Designing a minibinder against a Clostridium beta helix protein

How can a small protein satisfy both the polar backbone of exposed strands and the greasy side chains beside them? That is the problem at this site on the right handed beta helix domain-containing protein of Clostridium saccharobutylicum.

Target sequence: MLNNCFYCTTIFLNEGIYYLDYNTEINGILITKPVNLIGINSRTLTKLNEDSTKYAITINSSNVRISNFKIDGSENFLFRDAIHFEENGGENIVIDNIEITRITRRGISFFGKNTNNCLVENCRFSYIKEQVNLLLK

Starting binder, 63 residues: MEYIRLPNKKEKNGVKANIEVPVPKEEFERWVKEYAKEEGISEEEARKRVAERMLGVVGIEPR

Co-folded model of the target and the binder:
């Protein structure tokens, strides 16, 4: 069953490109409460400039769904992880129908200690730099 | 451009991942050859290790 919180906020990411270039924090979008973050049509999260931000989305809450959009680190691979987790973000998580590309370290980086009931489904990953760096010295 | 499909399922520590990691065939074969040469192993063994490493796009690590 999907981890769709019936009583939590659903936030729709409208069509277009969302630039995280004005973020002075290490987290682009920081989720600290149960939420469904759902893309509509061709939604892309990206950035174009080097700044403090290393994670496009950081999940620090249980009961979160992330669905139906793209995360792209651009030609310079400006995100370390596309989706990152903090200590409160390992339970009842659904990440589905997400495309992740041009990322330096990992597409999705769970903390393994307290993870439970998490599903990553129908996601596509390409150009995750550190998964190939041992091959390109 | 021709793509290959790598093994795409991973289950660990309460996380179930069923994902797609398309890789251009020419790049994958080059990586296999380079990895085999660098590690001093057969291309057959290198192919298995490169494929497994690509599933690391979903990482499950202790804090």
């Amino acid at each position: 069953m999907l981890n769709n919180c019936f009583y939590c906020t659903t936030i729709f990411l409208n069509e277009g490109i969302y630039y995280l270039d004005y973020n002075t924090e290490i987290n682009g979008i920081l989720i600290t409460k149960p939420v469904n973050l759902i893309g509509i049509n061709s939604r892309t999260l990206t950035k174009l400039n080097e700044d403090s931000t290393k994670y496009a989305i950081t999940i620090n809450s249980s009961n979160v769904r992330i669905s139906n959009f793209k995360i792209d680190g651009s030609e310079n691979f400006l995100f370390r992880d596309a989706i990152h987790f903090e200590e409160n973000g390992g339970e009842n998580i659904v990440i589905d129908n997400i495309e992740i590309t041009r990322i330096t370290r990992r597409g999705i980086s769970f903390f393994g200690k307290n993870t439970n009931n998490c599903l990553v489904e129908n996601c596509r990953f390409s150009y995750i730099k550190e998964q190939v760096n041992l091959l390109l010295k | 451009m021709e793509y290959i499909r790598l093994p795409n399922k991973k289950e660990k520590n309460g996380v179930k991942a069923n994902i797609e990691v398309p890789v251009p065939k020419e790049e994958f074969e080059r990586w296999v050859k380079e990895y085999a040469k660098e590690e001093g192993i057969s291309e057959e063994e290198a192919r298995k290790r490169v494929a497994e490493r690509m599933l690391g796009v979903v990482g499950i690590e202790p804090r």

All structures and binding outcomes here are computed, not measured. Each trial alters the parent, meaning the best design so far, and is compared with it. Residues belong to the binder unless marked as the target's.

1. What does G14L+V50Q do? Computed binding goes down sharply. In the parent, loop residue G14 forms backbone hydrogen bonds with target N117 and C118, while V50 in helix 2 rests against target L135. The variant has no reliable bound structure. Crowding in the loop or a polar amide beside leucine could be responsible, but this pair cannot separate them.

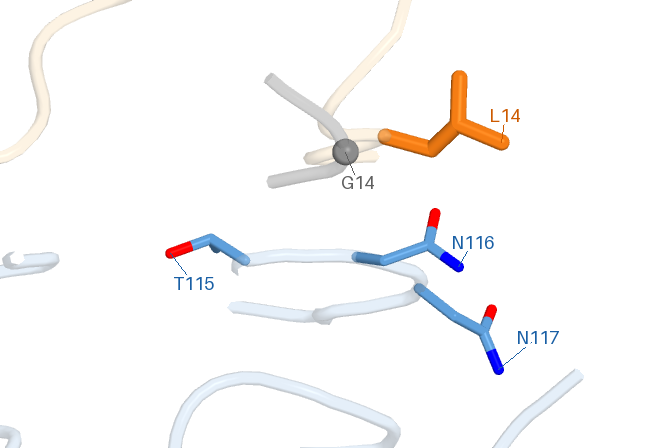
G14L near target T115, N116 and N117, with the old side chain gray, the new one orange and target residues blue. Only one of the repeated predictions is pictured each time, with dashes for its possible hydrogen bonds; the text follows the consensus of the predictions, so the two can differ.

2. How does V58I, in strand 3, fare? Predicted binding is about the same, and the parent stays. Valine touches target I108, F110 and F125; isoleucine trades target I108 for V120. Elsewhere, V15 loses target T115 and W31 loses target L135. The extra carbon seems to rearrange the packing without improving it.

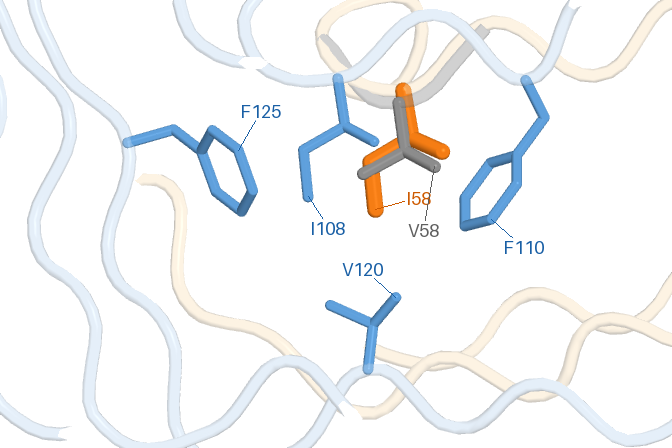
V58I among target I108, F110, V120 and F125.

3. What about V58F at the same position? This is expected to be a much weaker binder. Valine's hydrophobic contacts give way to an uncertain placement of the whole binder. Since isoleucine is tolerated, the likely difficulty is the size and rigidity of the ring.

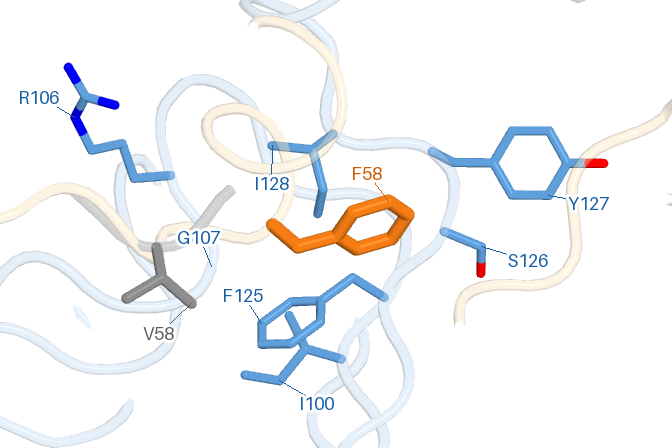
V58F laid onto the parent's pose, near target R106, G107, F125 and I128.

4. What follows from P24L+E61R? The variant is far inferior by the score, with no dependable pose. In the parent, P24 in strand 2 makes no steady contact, whereas E61 in strand 3 forms a salt bridge with target R106 and pairs with the backbone of target F110. Reversing that charge could cause repulsion, though P24L may also contribute.

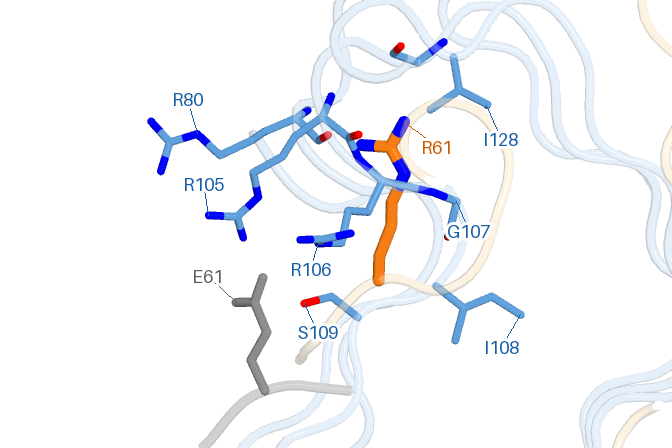
E61R laid onto the parent's pose, near target R80, R105 and R106.

5. How does W31D, in helix 1, affect the design? It is expected to hurt greatly. Tryptophan covers V132, L135 and L136 on the target's helix. Aspartate's contacts cannot be assigned with confidence, but a short, charged side chain is probably a poor cover for this nonpolar patch.

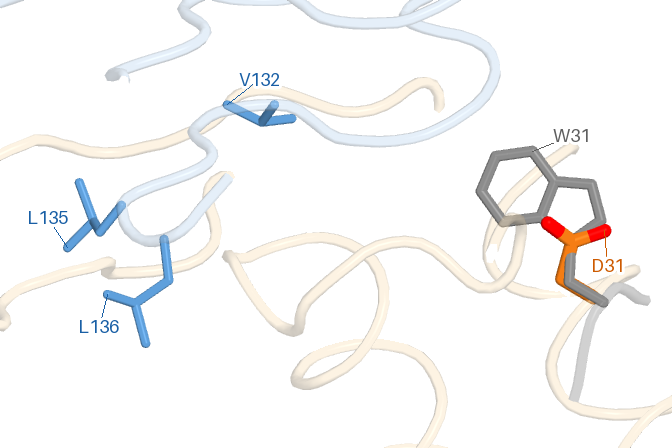
W31D beside target V132, L135 and L136.

6. What happens with V15F, in strand 2? Computed binding drops steeply. Valine sits against target F110, T115 and C118, and with phenylalanine no convincing complex emerges. Both residues are hydrophobic, so the trouble is probably a lack of room.

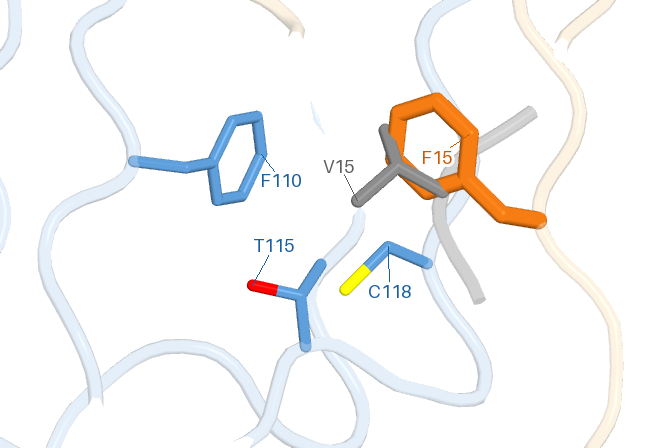
V15F beside target F110, T115 and C118.

7. Where does A17L+E34W lead? It gives a design expected to be a weaker binder. In the parent, A17 in strand 2 meets target V120, and E34 in helix 1 only grazes target L136. Both changes add bulk, but the variant's position is too uncertain to show whether either one clashes.

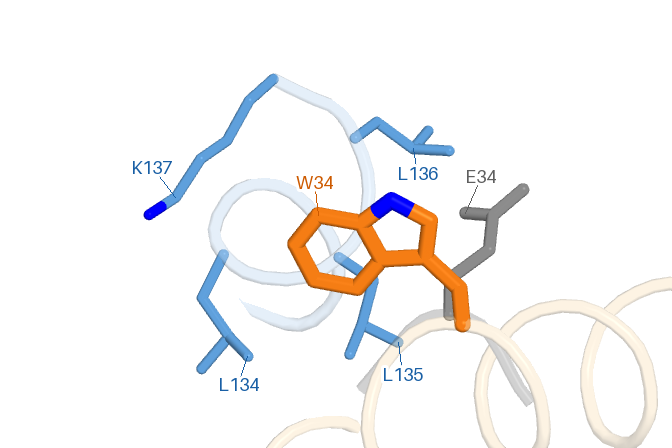
E34W laid onto the parent's pose, near target L134 through K137.

8. What is the effect of V21D+E61L? The pair is expected to hurt badly, and leaves no trustworthy pose. V21 in strand 2 lightly brushes target F125, so aspartate would bring charge near a nonpolar ring. Leucine at 61 cannot keep the salt bridge to target R106. Either could explain the loss.

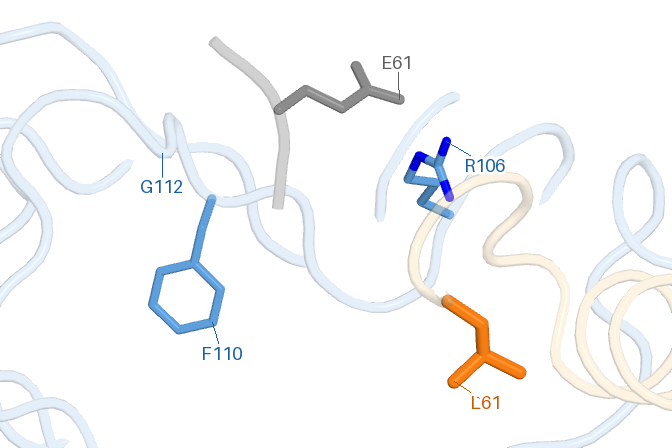
E61L laid onto the parent's pose, near target R106, F110 and G112.

9. How does G14S compare with the parent? It is far inferior by the score. Glycine's backbone bonds to target N117 and C118 are no longer reliably modelled, nor is the complex. Even a small side chain is costly here, suggesting tight space or a backbone shape that favors glycine. This may also account for trial 1.

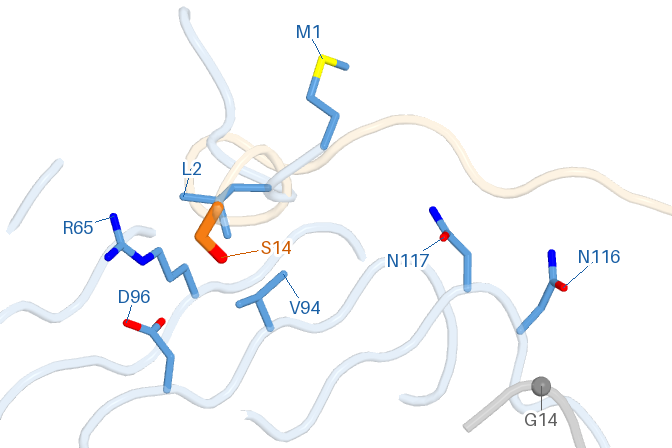
G14S laid onto the parent's pose, near target V94, D96, N116 and N117.

10. What comes of I19L+G59P? Computed binding goes far down, and the binder finds no clear seat. In the parent, I19 in strand 2 touches target F125, and G59 in strand 3 makes backbone bonds with target I108 and F110. Proline lacks the amide hydrogen used in such pairing, a plausible cause, although the reshaped side chain at 19 may matter too.

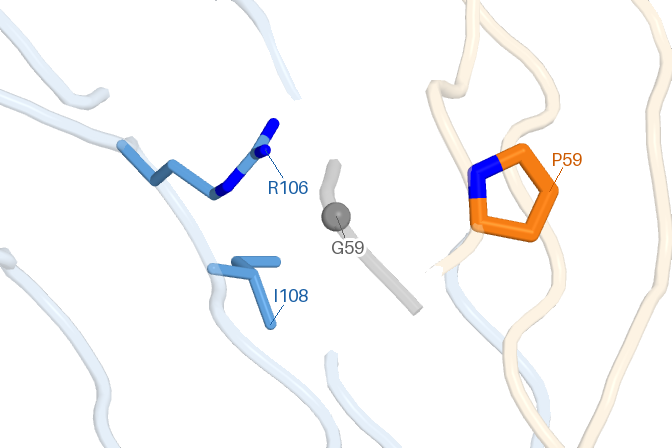
G59P laid onto the parent's pose, near target R106 and I108.

11. What does R63Y do at the binder's tail? It is expected to hurt. Arginine lies against target F111, while the tyrosine variant cannot be placed securely. An attraction between the positive charge and the aromatic ring may be what is lost.

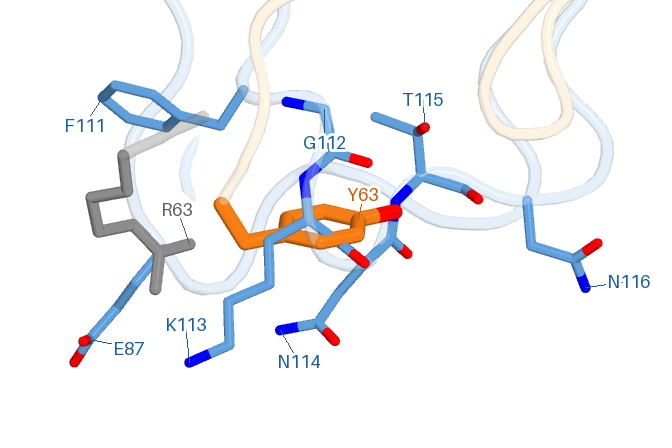
R63Y laid onto the parent's pose, near target E87, F111 and K113.

12. How does I4V+E38R fare? Computed binding goes up, and both changes are carried forward. Position 4 in strand 1 has no steady contact before or after. In helix 1, E38 scarcely reaches target K137, whereas R38 leans on it and hydrogen bonds to the backbone of target L135 and K137. Arginine suits the free carbonyl oxygens at a helix end, although this trial alone cannot divide the credit.

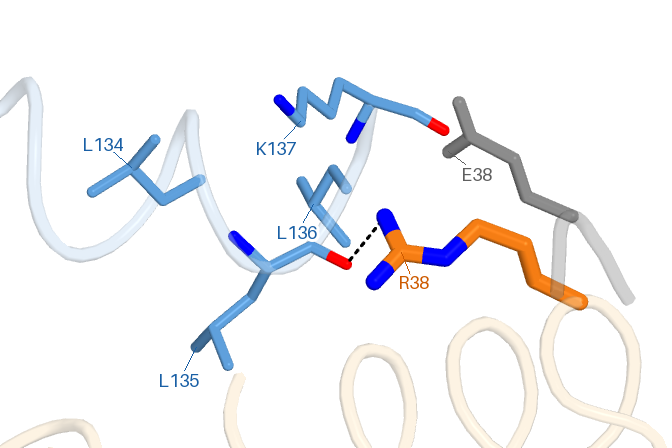
E38R beside target L134 through K137.

13. What does V58I do in this new parent? Computed binding is essentially unchanged, so valine stays. Isoleucine now keeps target I108, F110 and F125 and adds target V120, but V15 again loses target T115. An added contact need not mean a better design.

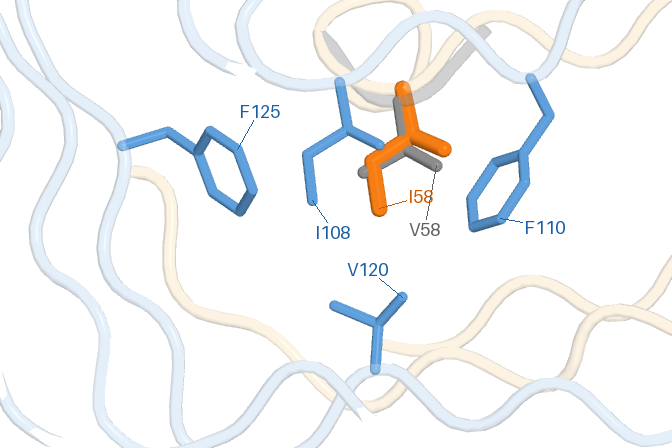
V58I among target I108, F110, V120 and F125.

14. What about P22V, in strand 2? The variant is far superior by the score and becomes the parent. Valine keeps proline's contact with target R124 and adds a backbone hydrogen bond to target F125, probably because it has the amide hydrogen that proline lacks. P24 also gains target Y127, and M54 gains target V132 and L135. These gains apparently outweigh the packing lost by W31 on target L136, R38 on target K137 and V57 on target Q131.

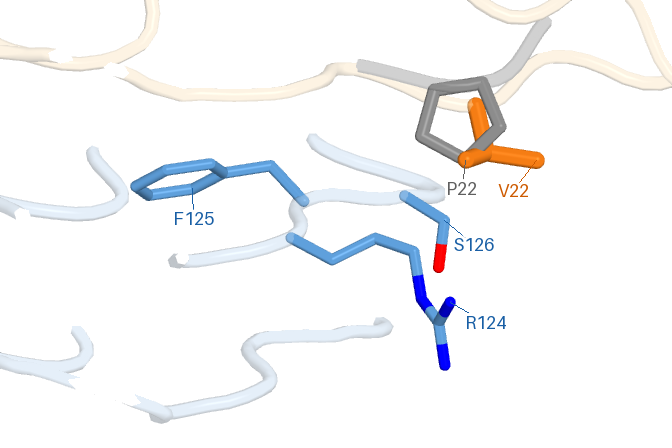
P22V beside target R124, F125 and S126.

15. What happens when R38E restores the starting residue? Computed binding falls sharply, so arginine stays. Its hydrogen bonds to the backbone of target L135, L136 and K137 vanish, and glutamate, unable to donate them, makes no steady contact. Y35 and M54 also lose packing, though W31 regains target L136. With V4 still present, this isolates position 38 and supports arginine as the source of the gain in trial 12.

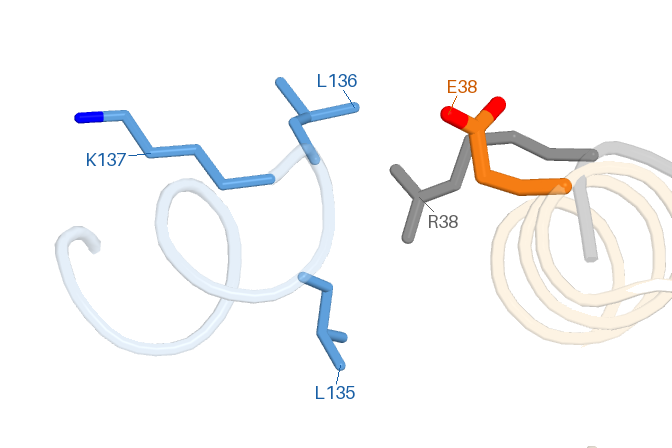
R38E beside target L135, L136 and K137.

16. How does W31Y compare? It is expected to be a much weaker binder and is set aside. Tryptophan spans target V132 and L135, but tyrosine reaches only the former, which M54 now loses. Elsewhere, E20 gains a salt bridge to target R124, while R63 approaches the like charge of target R106. Together with W31D, this suggests that the patch needs tryptophan's broad nonpolar face.

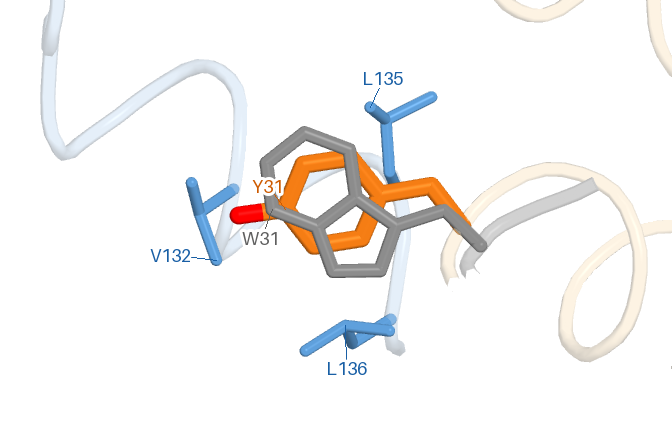
W31Y beside target V132, L135 and L136.

17. What does V57N do in the loop before strand 3? It is far inferior by the score. Valine packs against target F125 and I128 and makes backbone bonds with target G107 and I108; asparagine holds none of these. Neighboring V58 gains a backbone bond to target G107 but leaves target I108 and F110. The polar side chain seems to dislodge this segment, and new packing by I19 and E20 does not compensate.

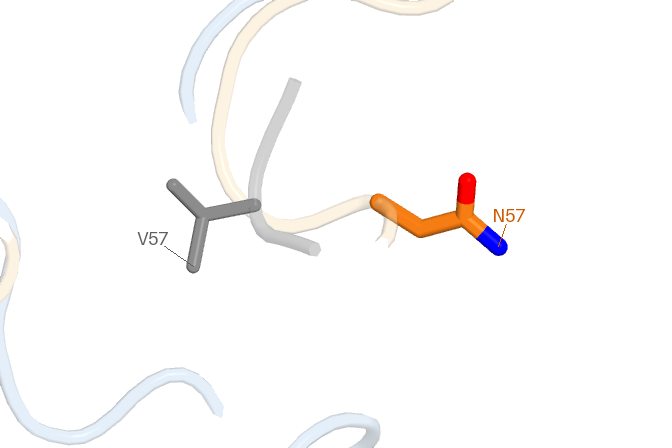
V57N, with the parent laid onto the new pose and no target residue close enough to draw.

The best design comes from trial 14 and carries I4V+P22V+E38R. It has a confidently predicted interface and is expected to be a much stronger binder than the start.

Final sequence: MEYVRLPNKKEKNGVKANIEVVVPKEEFERWVKEYAKREGISEEEARKRVAERMLGVVGIEPR

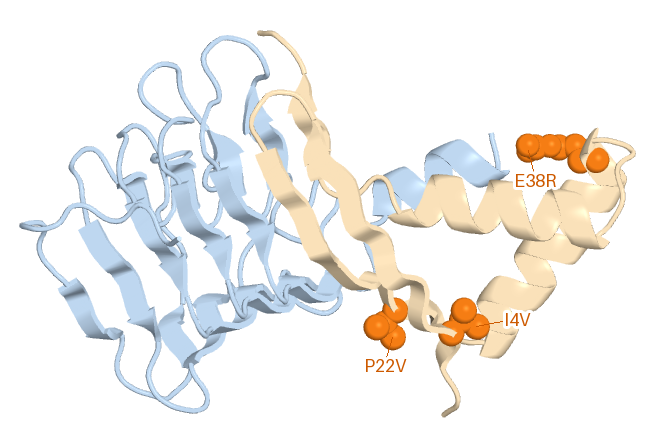
The final complex, with the target pale blue, the binder pale orange and the side chains changed by I4V+P22V+E38R as orange spheres.

What does this target want from a binder? The predictions favor backbone pairing along two stretches: G14, K16, N18, E20 and V22 with the target between N117 and F125, and V57, G59 and E61 with target G107, I108 and F110. They favor glycine at 14 and a residue with a backbone amide hydrogen, such as valine, at 22. Compact hydrophobic side chains suit 15, 57 and 58. At the target's helix, the preferred residues are tryptophan at 31 for the nonpolar face and arginine at 38 for the backbone at its end.

The predictions disfavor phenylalanine at 15 or 58, a polar residue at 57, smaller replacements at 31, negative charge at 38, tyrosine at 63 and proline where the backbone must donate a hydrogen bond. Keeping E61 and G59 also looks prudent, though that evidence comes only from paired changes.